# Mutating a helical minibinder against ribosome-binding factor A

Target, ribosome-binding factor A from Candidatus Tremblaya phenacola: MSFEHIKNPLSYKRSISRLKYELLNILSNTEELRDNIITTQNLVLTKDRKRLIVSFSSLFGNINKVARMLSSYSKTICRILYARVNLKGFPRLTFIPVSKS

Starting binder, 72 residues: SSAELEFLRRILIENIRKYRALLGRYLDRADDGDDDDDDDDRDSLYDAIERLWDDQVRVHQRFKRIIERLLA

Modelled complex:
């Protein structure tokens, strides 16, 4: 288990809320991403805790192009999140487009 | 039209800025809580954060439908 044991559910809520917030900051402030208006729809941590699956929607741009761009930034985004969200054993990011409105 | 889409983009960027500011204030308040704040008070702040998040997602989906119609 890569995550520390969480005795208090409030600590888990805080970590998840902080992850969502920091990801919104990155997606809305990064020049190459901002104009697409990208929103995180959902965050899912895999059972082995090695991947954080980010379901996203984009208002503008080709969704496959945006997905490739996010994938190319995924290591950089992960580094920023690791620095800002104090999680032990930070998982890798995978971005999946949500096509349904 | 292209002008309508650019106007919507500007509004949506500003709307995201407002949601970020609100979320940040709530998160800062939740982090600044001392030992005097009980778990019920912090649960209320995180519930408010989740509601703001859900609202932002709903606004995004509404504008997605509008933009899809404009591009059709």
């Amino acid at each position: 288990m890569s995550f520390e044991h969480i005795k208090n559910p409030l600590s888990y809520k805080r970590s998840i809320s902080r992850l969502k917030y920091e990801l919104l900051n990155i997606l809305s402030n990064t020049e190459e991403l901002r104009d697409n208006i990208i929103t995180t729809q959902n965050l899912v941590l895999t059972k082995d805790r090695k991947r954080l699956i980010v379901s996203f929607s984009s208002l503008f741009g080709n969704i496959n192009k945006v997905a490739r761009m996010l994938s190319s930034y995924s290591k950089t985004i992960c580094r920023i999140l690791y620095a800002r969200v104090n999680l032990k054993g930070f998982p890798r990011l995978t971005f999946i487009p949500v096509s349904k409105s | 039209s292209s002008a309508e889409l650019e106007f919507l983009r500007r509004i949506l960027i500003e709307n995201i800025r407002k949601y970020r500011a609100l979320l940040g204030r709530y998160l800062d308040r939740a982090d600044d809580g001392d030992d005097d704040d009980d778990d019920d008070d912090r649960d209320s702040l995180y519930d408010a954060i989740e509601r703001l998040w859900d609202d932002q997602v709903r606004v995004h989906q509404r504008f997605k439908r509008i933009i899809e119609r404009l591009l059709a």

The site runs along a target helix, from Lys13 and Arg14 past Tyr21 and Leu24 to Asn29. It continues over Ile37 and a strand carrying Thr39 and Gln41 to a loop with Leu59 and Phe60. The binder lays two helices across it.

All structures and outcomes here are computed predictions, not measurements. Each mutation is made in the binder and judged against the template, meaning the best design so far.

## His60→Tyr

This mutant ranks lower than the starting design. In helix 2, His60 hydrogen-bonds to the target's Thr39 and Ser57. Tyrosine bonds instead to the backbone of Ile37, Ser57 and Leu59, while binder Leu5 and Ile16 lose their hydrophobic partners. The longer side chain may gain its bonds at the expense of helix 1 packing.

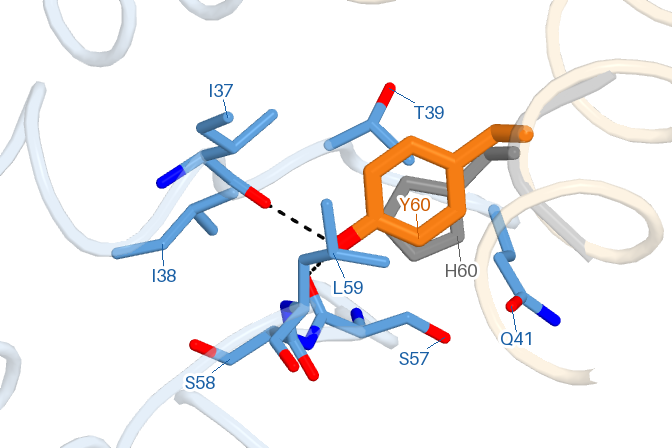
His60→Tyr near target Ile37, Thr39, Ser57 and Leu59, with the old side chain gray, the new one orange and target residues blue. The close-ups each come from a single predicted structure, whose polar contacts are dashed; the description keeps to bonds found in a majority of the models.

## Ile67→Leu

The calculation disfavors this swap. Either isomer, near the end of helix 2, packs against the target's Leu59 and Phe60. With leucine, however, binder Leu5 leaves Phe60, Ile16 leaves Ile37, and His60 loses its bond to Thr39. Moving the branch point may subtly change how the binder sits.

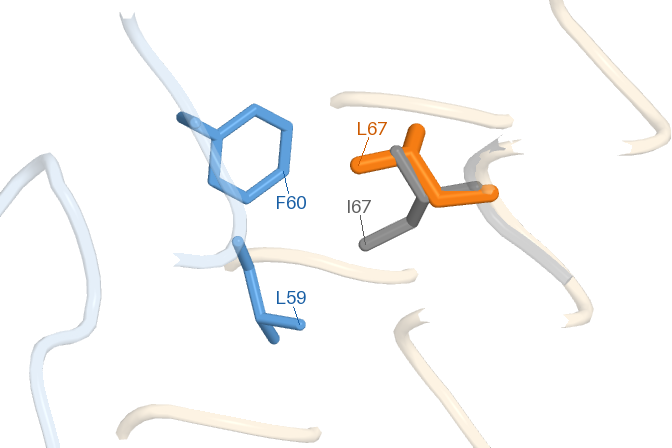
Ile67→Leu beside target Leu59 and Phe60.

## Ile16→Val

Valine is predicted to be severely damaging. Ile16, in helix 1, rests against the target's Ile37, and the mutant yields no reliable bound structure to inspect. Valine is just one carbon smaller, so this hydrophobic contact may depend on isoleucine's full reach.

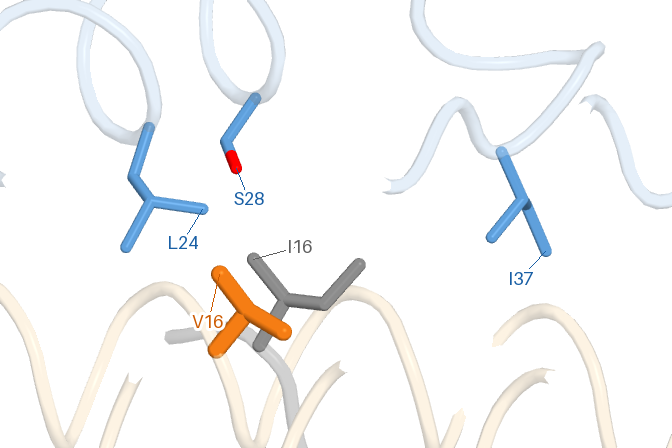
Ile16→Val with target Leu24, Ser28 and Ile37.

## Leu27→Pro

Proline scores far below the template. Leu27 lies late in helix 1 against the target's Ser17 and Tyr21, and the mutant cannot be placed on the target with confidence. Proline lacks the backbone NH a helix needs, so it probably distorts the helix as well as removing leucine's packing.

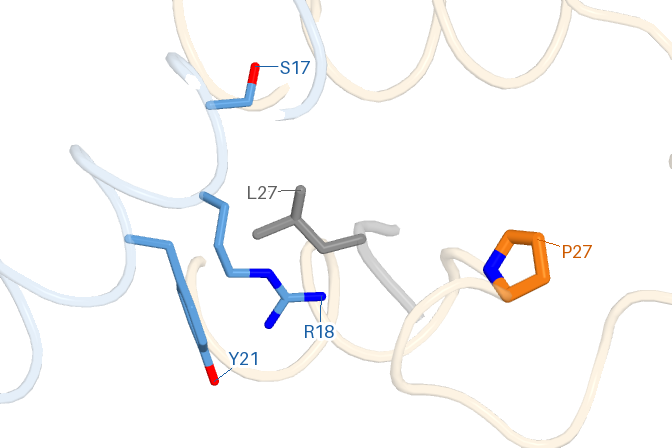
Leu27→Pro laid onto the earlier design's pose, with target Ser17, Arg18 and Tyr21.

## Arg20→Ser

Serine is predicted to be tolerated, ranking about level with the template. Arg20 reaches from helix 1 across the target's Leu24 and Asn25 to hydrogen-bond with Asn29, whereas serine only grazes Tyr21, Leu24 and Asn25. Arginine's contacts seem dispensable in this background, perhaps partly because binder Ile16 picks up Leu24. The starting design remains the template.

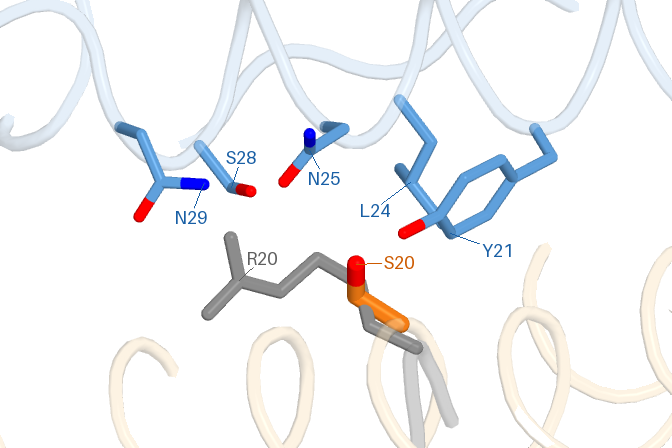
Arg20→Ser with target Tyr21, Leu24, Asn25 and Asn29.

## Tyr19→Gln

This mutation is expected to enhance affinity, and it is carried forward. Tyr19, in helix 1, has no consistent target contact, and glutamine only brushes Leu24. Elsewhere, binder Leu12 gains the target's Phe60, Val57 gains Gln41 and Trp53 bonds to the Thr40 backbone, though other contacts drop out. The benefit may come from a small repositioning, but the contacts do not settle it.

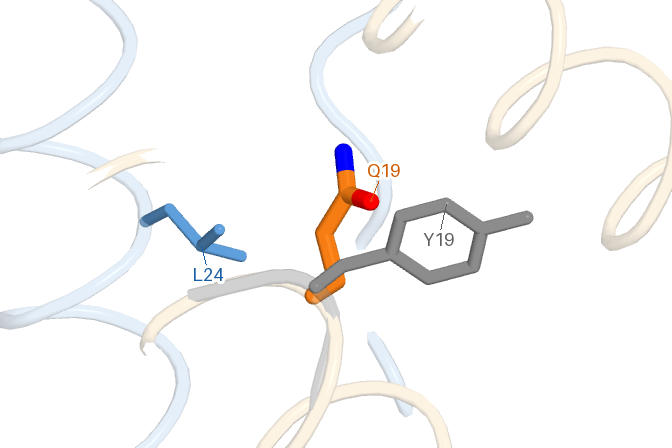
Tyr19→Gln beside target Leu24.

## Arg20→Phe

Phenylalanine ranks far lower than the Gln19 template. Here Arg20 hydrogen-bonds to the target's Asn25 and Asn29. The ring cannot do that and lies against Tyr21 and Leu24, while binder Leu12 loses Leu59 and Phe60. Since serine is tolerated, rigid bulk that shifts the binder is a likelier cause than the missing bonds alone.

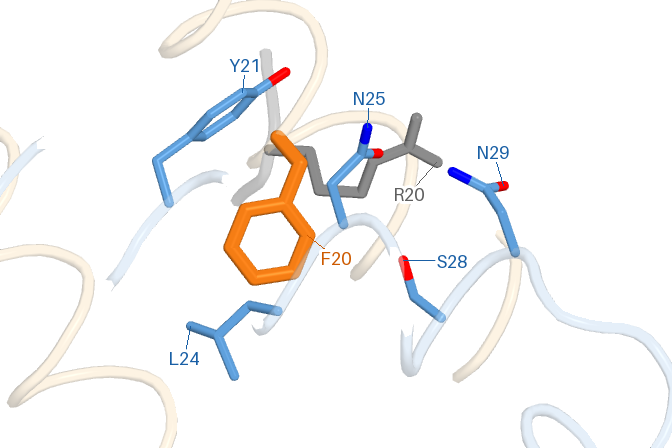
Arg20→Phe with target Tyr21, Leu24, Asn25 and Asn29.

## Gly24→Trp

The mutation is expected to reduce affinity sharply. Gly24, in helix 1, sits just within reach of the target's Tyr21. Tryptophan packs against that ring, but binder Leu12 and Ile16 both lose Ile37, and Leu12 also loses Phe60. The indole probably acts as a wedge where glycine allows a close approach.

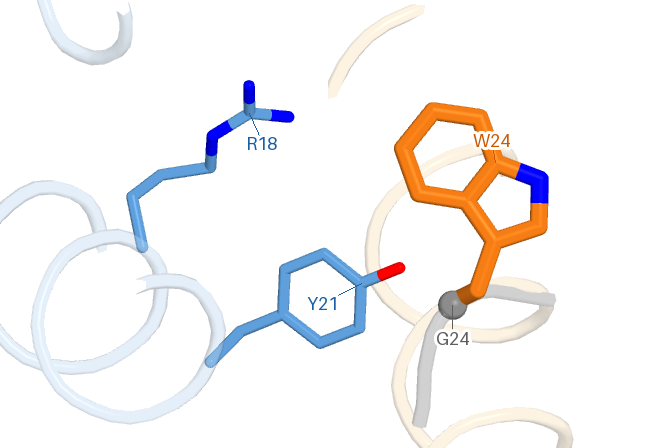
Gly24→Trp beside target Arg18 and Tyr21.

## Asp40→Arg

The ranking is essentially unchanged, so the template keeps Asp40. Neither side chain, at the start of helix 2, makes a lasting contact with the target. That probably explains why even a charge reversal has so little effect.

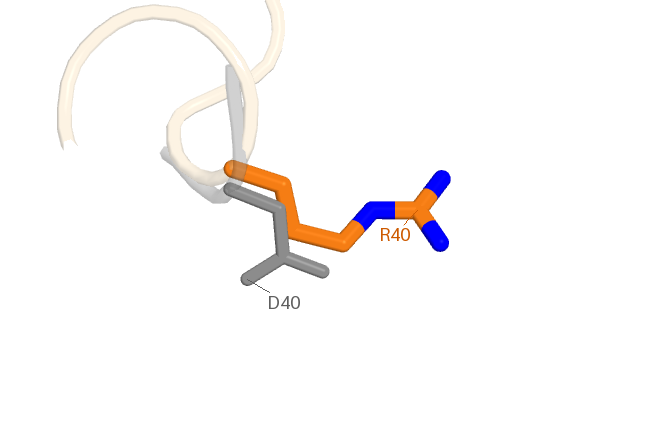
Asp40→Arg, with no target residue close enough to be drawn.

## Val57→Ile

Isoleucine is predicted to be advantageous, and it joins Gln19 in the template. Both side chains pack from helix 2 against the target's Gln41, and the extra carbon plausibly fills that space more snugly. Binder Arg20 also gains a hydrogen bond to Ser28, while Trp53 gives up its bond to the Thr40 backbone.

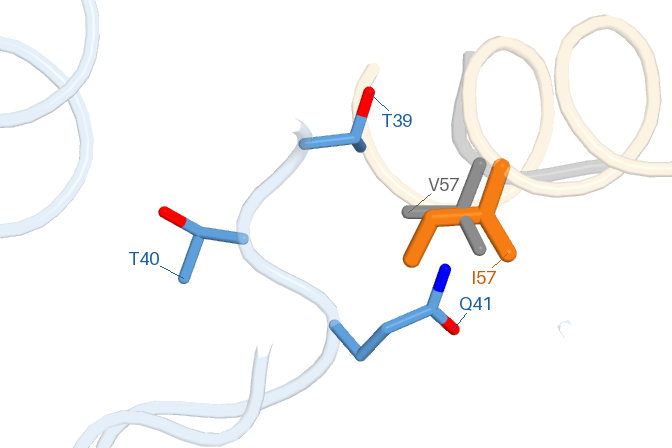
Val57→Ile with target Thr39, Thr40 and Gln41.

## Tyr46→Leu

This mutant scores well below the new template. Tyr46 spreads from helix 2 over the target's Lys13, Arg14 and Ser17, whereas leucine reaches only Arg14. The salt bridges from binder Asp43 to Lys13 and from Glu50 to Lys20 disappear, although others form. A broad ring seems better suited to lying along these long basic side chains.

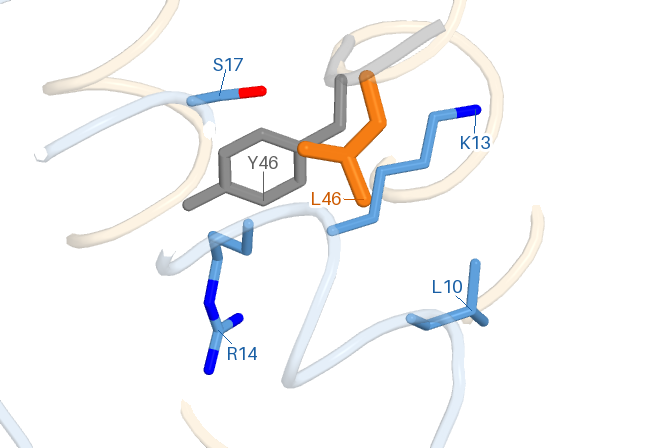
Tyr46→Leu with target Leu10, Lys13, Arg14 and Ser17.

## Arg20→Phe with Ile57 present

The calculation strongly disfavors phenylalanine in this background too. Arg20 now hydrogen-bonds to the target's Asn25, Ser28 and Asn29. The ring packs on Tyr21, Leu24, Asn25 and Ser28, yet binder Leu12 again loses Leu59, and Gln19 loses Leu24. Extra local packing apparently does not make up for a disturbed fit.

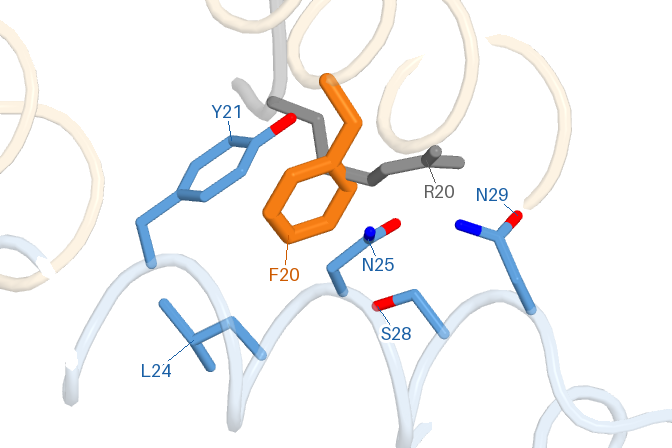
Arg20→Phe with target Tyr21, Leu24, Asn25, Ser28 and Asn29.

## Glu6→Arg

Arginine ranks lower than the template. Neither residue, early in helix 1, touches the target steadily, so the contacts offer no explanation. Added positive charge may be unwelcome near a basic target, but the neutral result for Asp40→Arg argues against a general rule.

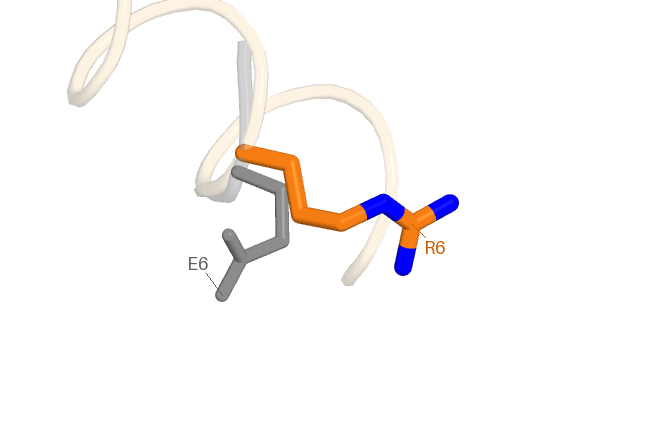
Glu6→Arg, with no target residue near enough to be drawn.

## Ile67→Leu with Gln19 and Ile57 present

Leucine is predicted to be very damaging here. Ile67 still packs on the target's Leu59 and Phe60, but the mutant has no dependable binding mode. Together with the earlier leucine result, this suggests that side-chain shape matters at this position, beyond hydrophobicity.

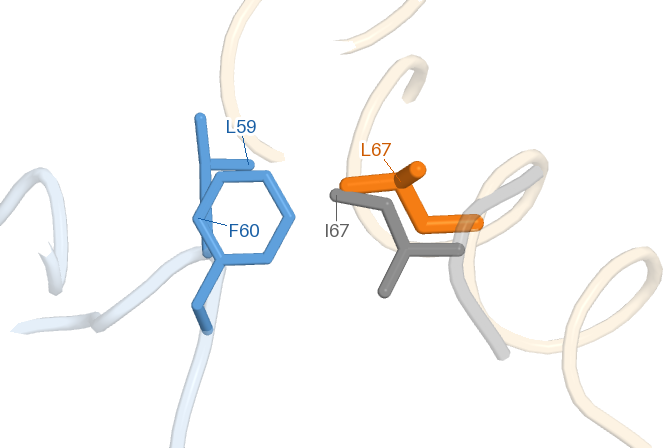
Ile67→Leu next to target Leu59 and Phe60.

## Arg20→His

Histidine is expected to reduce affinity greatly. It packs on the target's Tyr21, Leu24 and Asn25 and keeps none of arginine's hydrogen bonds. Binder Leu5 loses Phe60, and Gln19 loses Leu24. A polar ring thus fares much like phenylalanine, again suggesting a problem of shape.

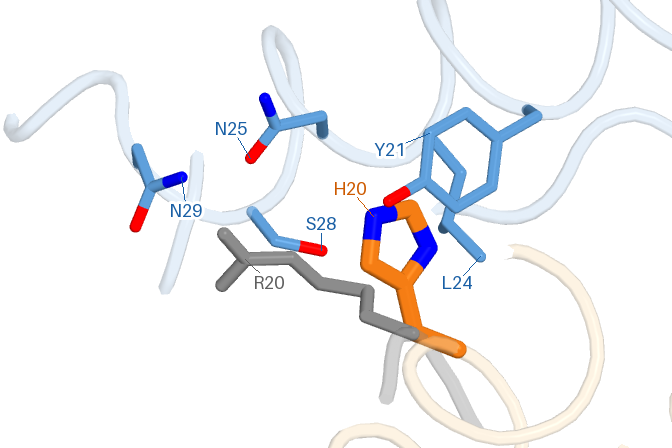
Arg20→His with target Tyr21, Leu24, Asn25, Ser28 and Asn29.

## Arg20→Ile

Isoleucine scores below the template, though less drastically than the rings. It too trades arginine's hydrogen bonds for packing on the target's Tyr21, Leu24 and Asn25, while binder Leu5 and Leu12 lose Phe60 and Leu59, respectively. Bulk close to the backbone appears to be the liability, which slender arginine and small serine both avoid.

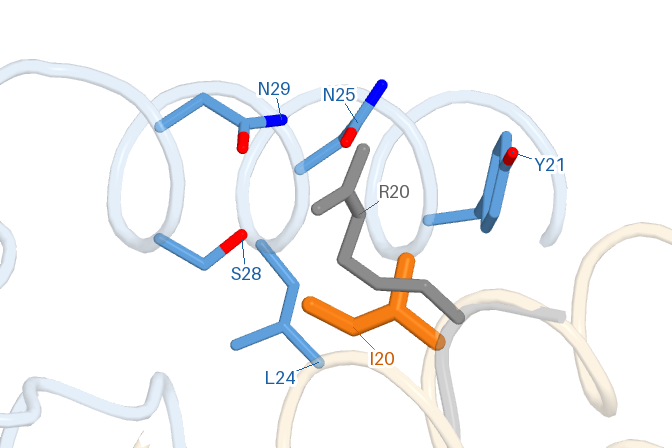
Arg20→Ile among target Tyr21, Leu24, Asn25, Ser28 and Asn29.

## The resulting design

The best design carries Tyr19→Gln and Val57→Ile. It ranks higher than the starting binder, and its interface is predicted with confidence.

Final sequence: SSAELEFLRRILIENIRKQRALLGRYLDRADDGDDDDDDDDRDSLYDAIERLWDDQIRVHQRFKRIIERLLA

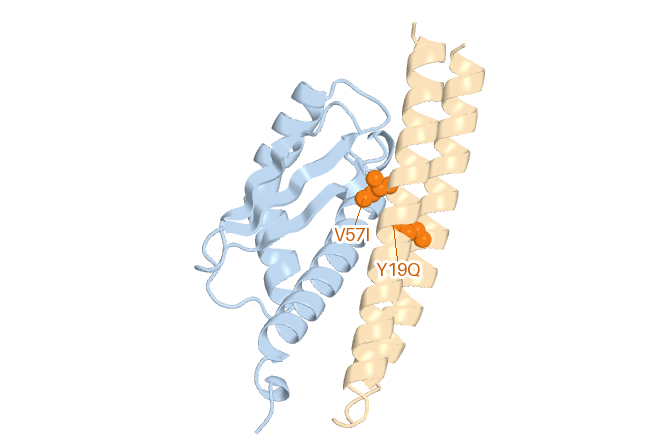
The final complex, with the target pale blue, the binder pale orange and the side chains that differ from the start as orange spheres.

## What this target wants from a binder

The predictions favor closely fitted aliphatic side chains on the target's hydrophobic patch: Ile16 against Ile37, and Ile67 against Leu59 and Phe60. Binder Leu5 and Leu12 share this patch and often lose contacts in lower-ranking mutants. On the neighboring strand, Ile57 is favored against Gln41, and His60 is preferred to tyrosine at Thr39.

Along the target helix, the calculation favors an aromatic Tyr46 over Lys13, Arg14 and Ser17, with Leu27 and a small Gly24 by Tyr21. Glutamine is preferred to tyrosine at binder position 19. Position 20 suits a flexible arginine reaching Asn25, Ser28 and Asn29, although serine is tolerated in the starting design. Binder Asp31, Asp43, Asp47 and Glu50 pair with the target's Arg18, Lys13 and Lys20, and Trp53 covers Lys20 and Leu24, but none of these binder residues is tested by mutation.

The predictions argue against rings or branched bulk at binder position 20, tryptophan at 24, proline at 27 and arginine at 6. Even swaps that look conservative, such as Ile16→Val and Ile67→Leu, are disfavored. A new local contact is a poor guide unless the rest of the modelled interface stays in place.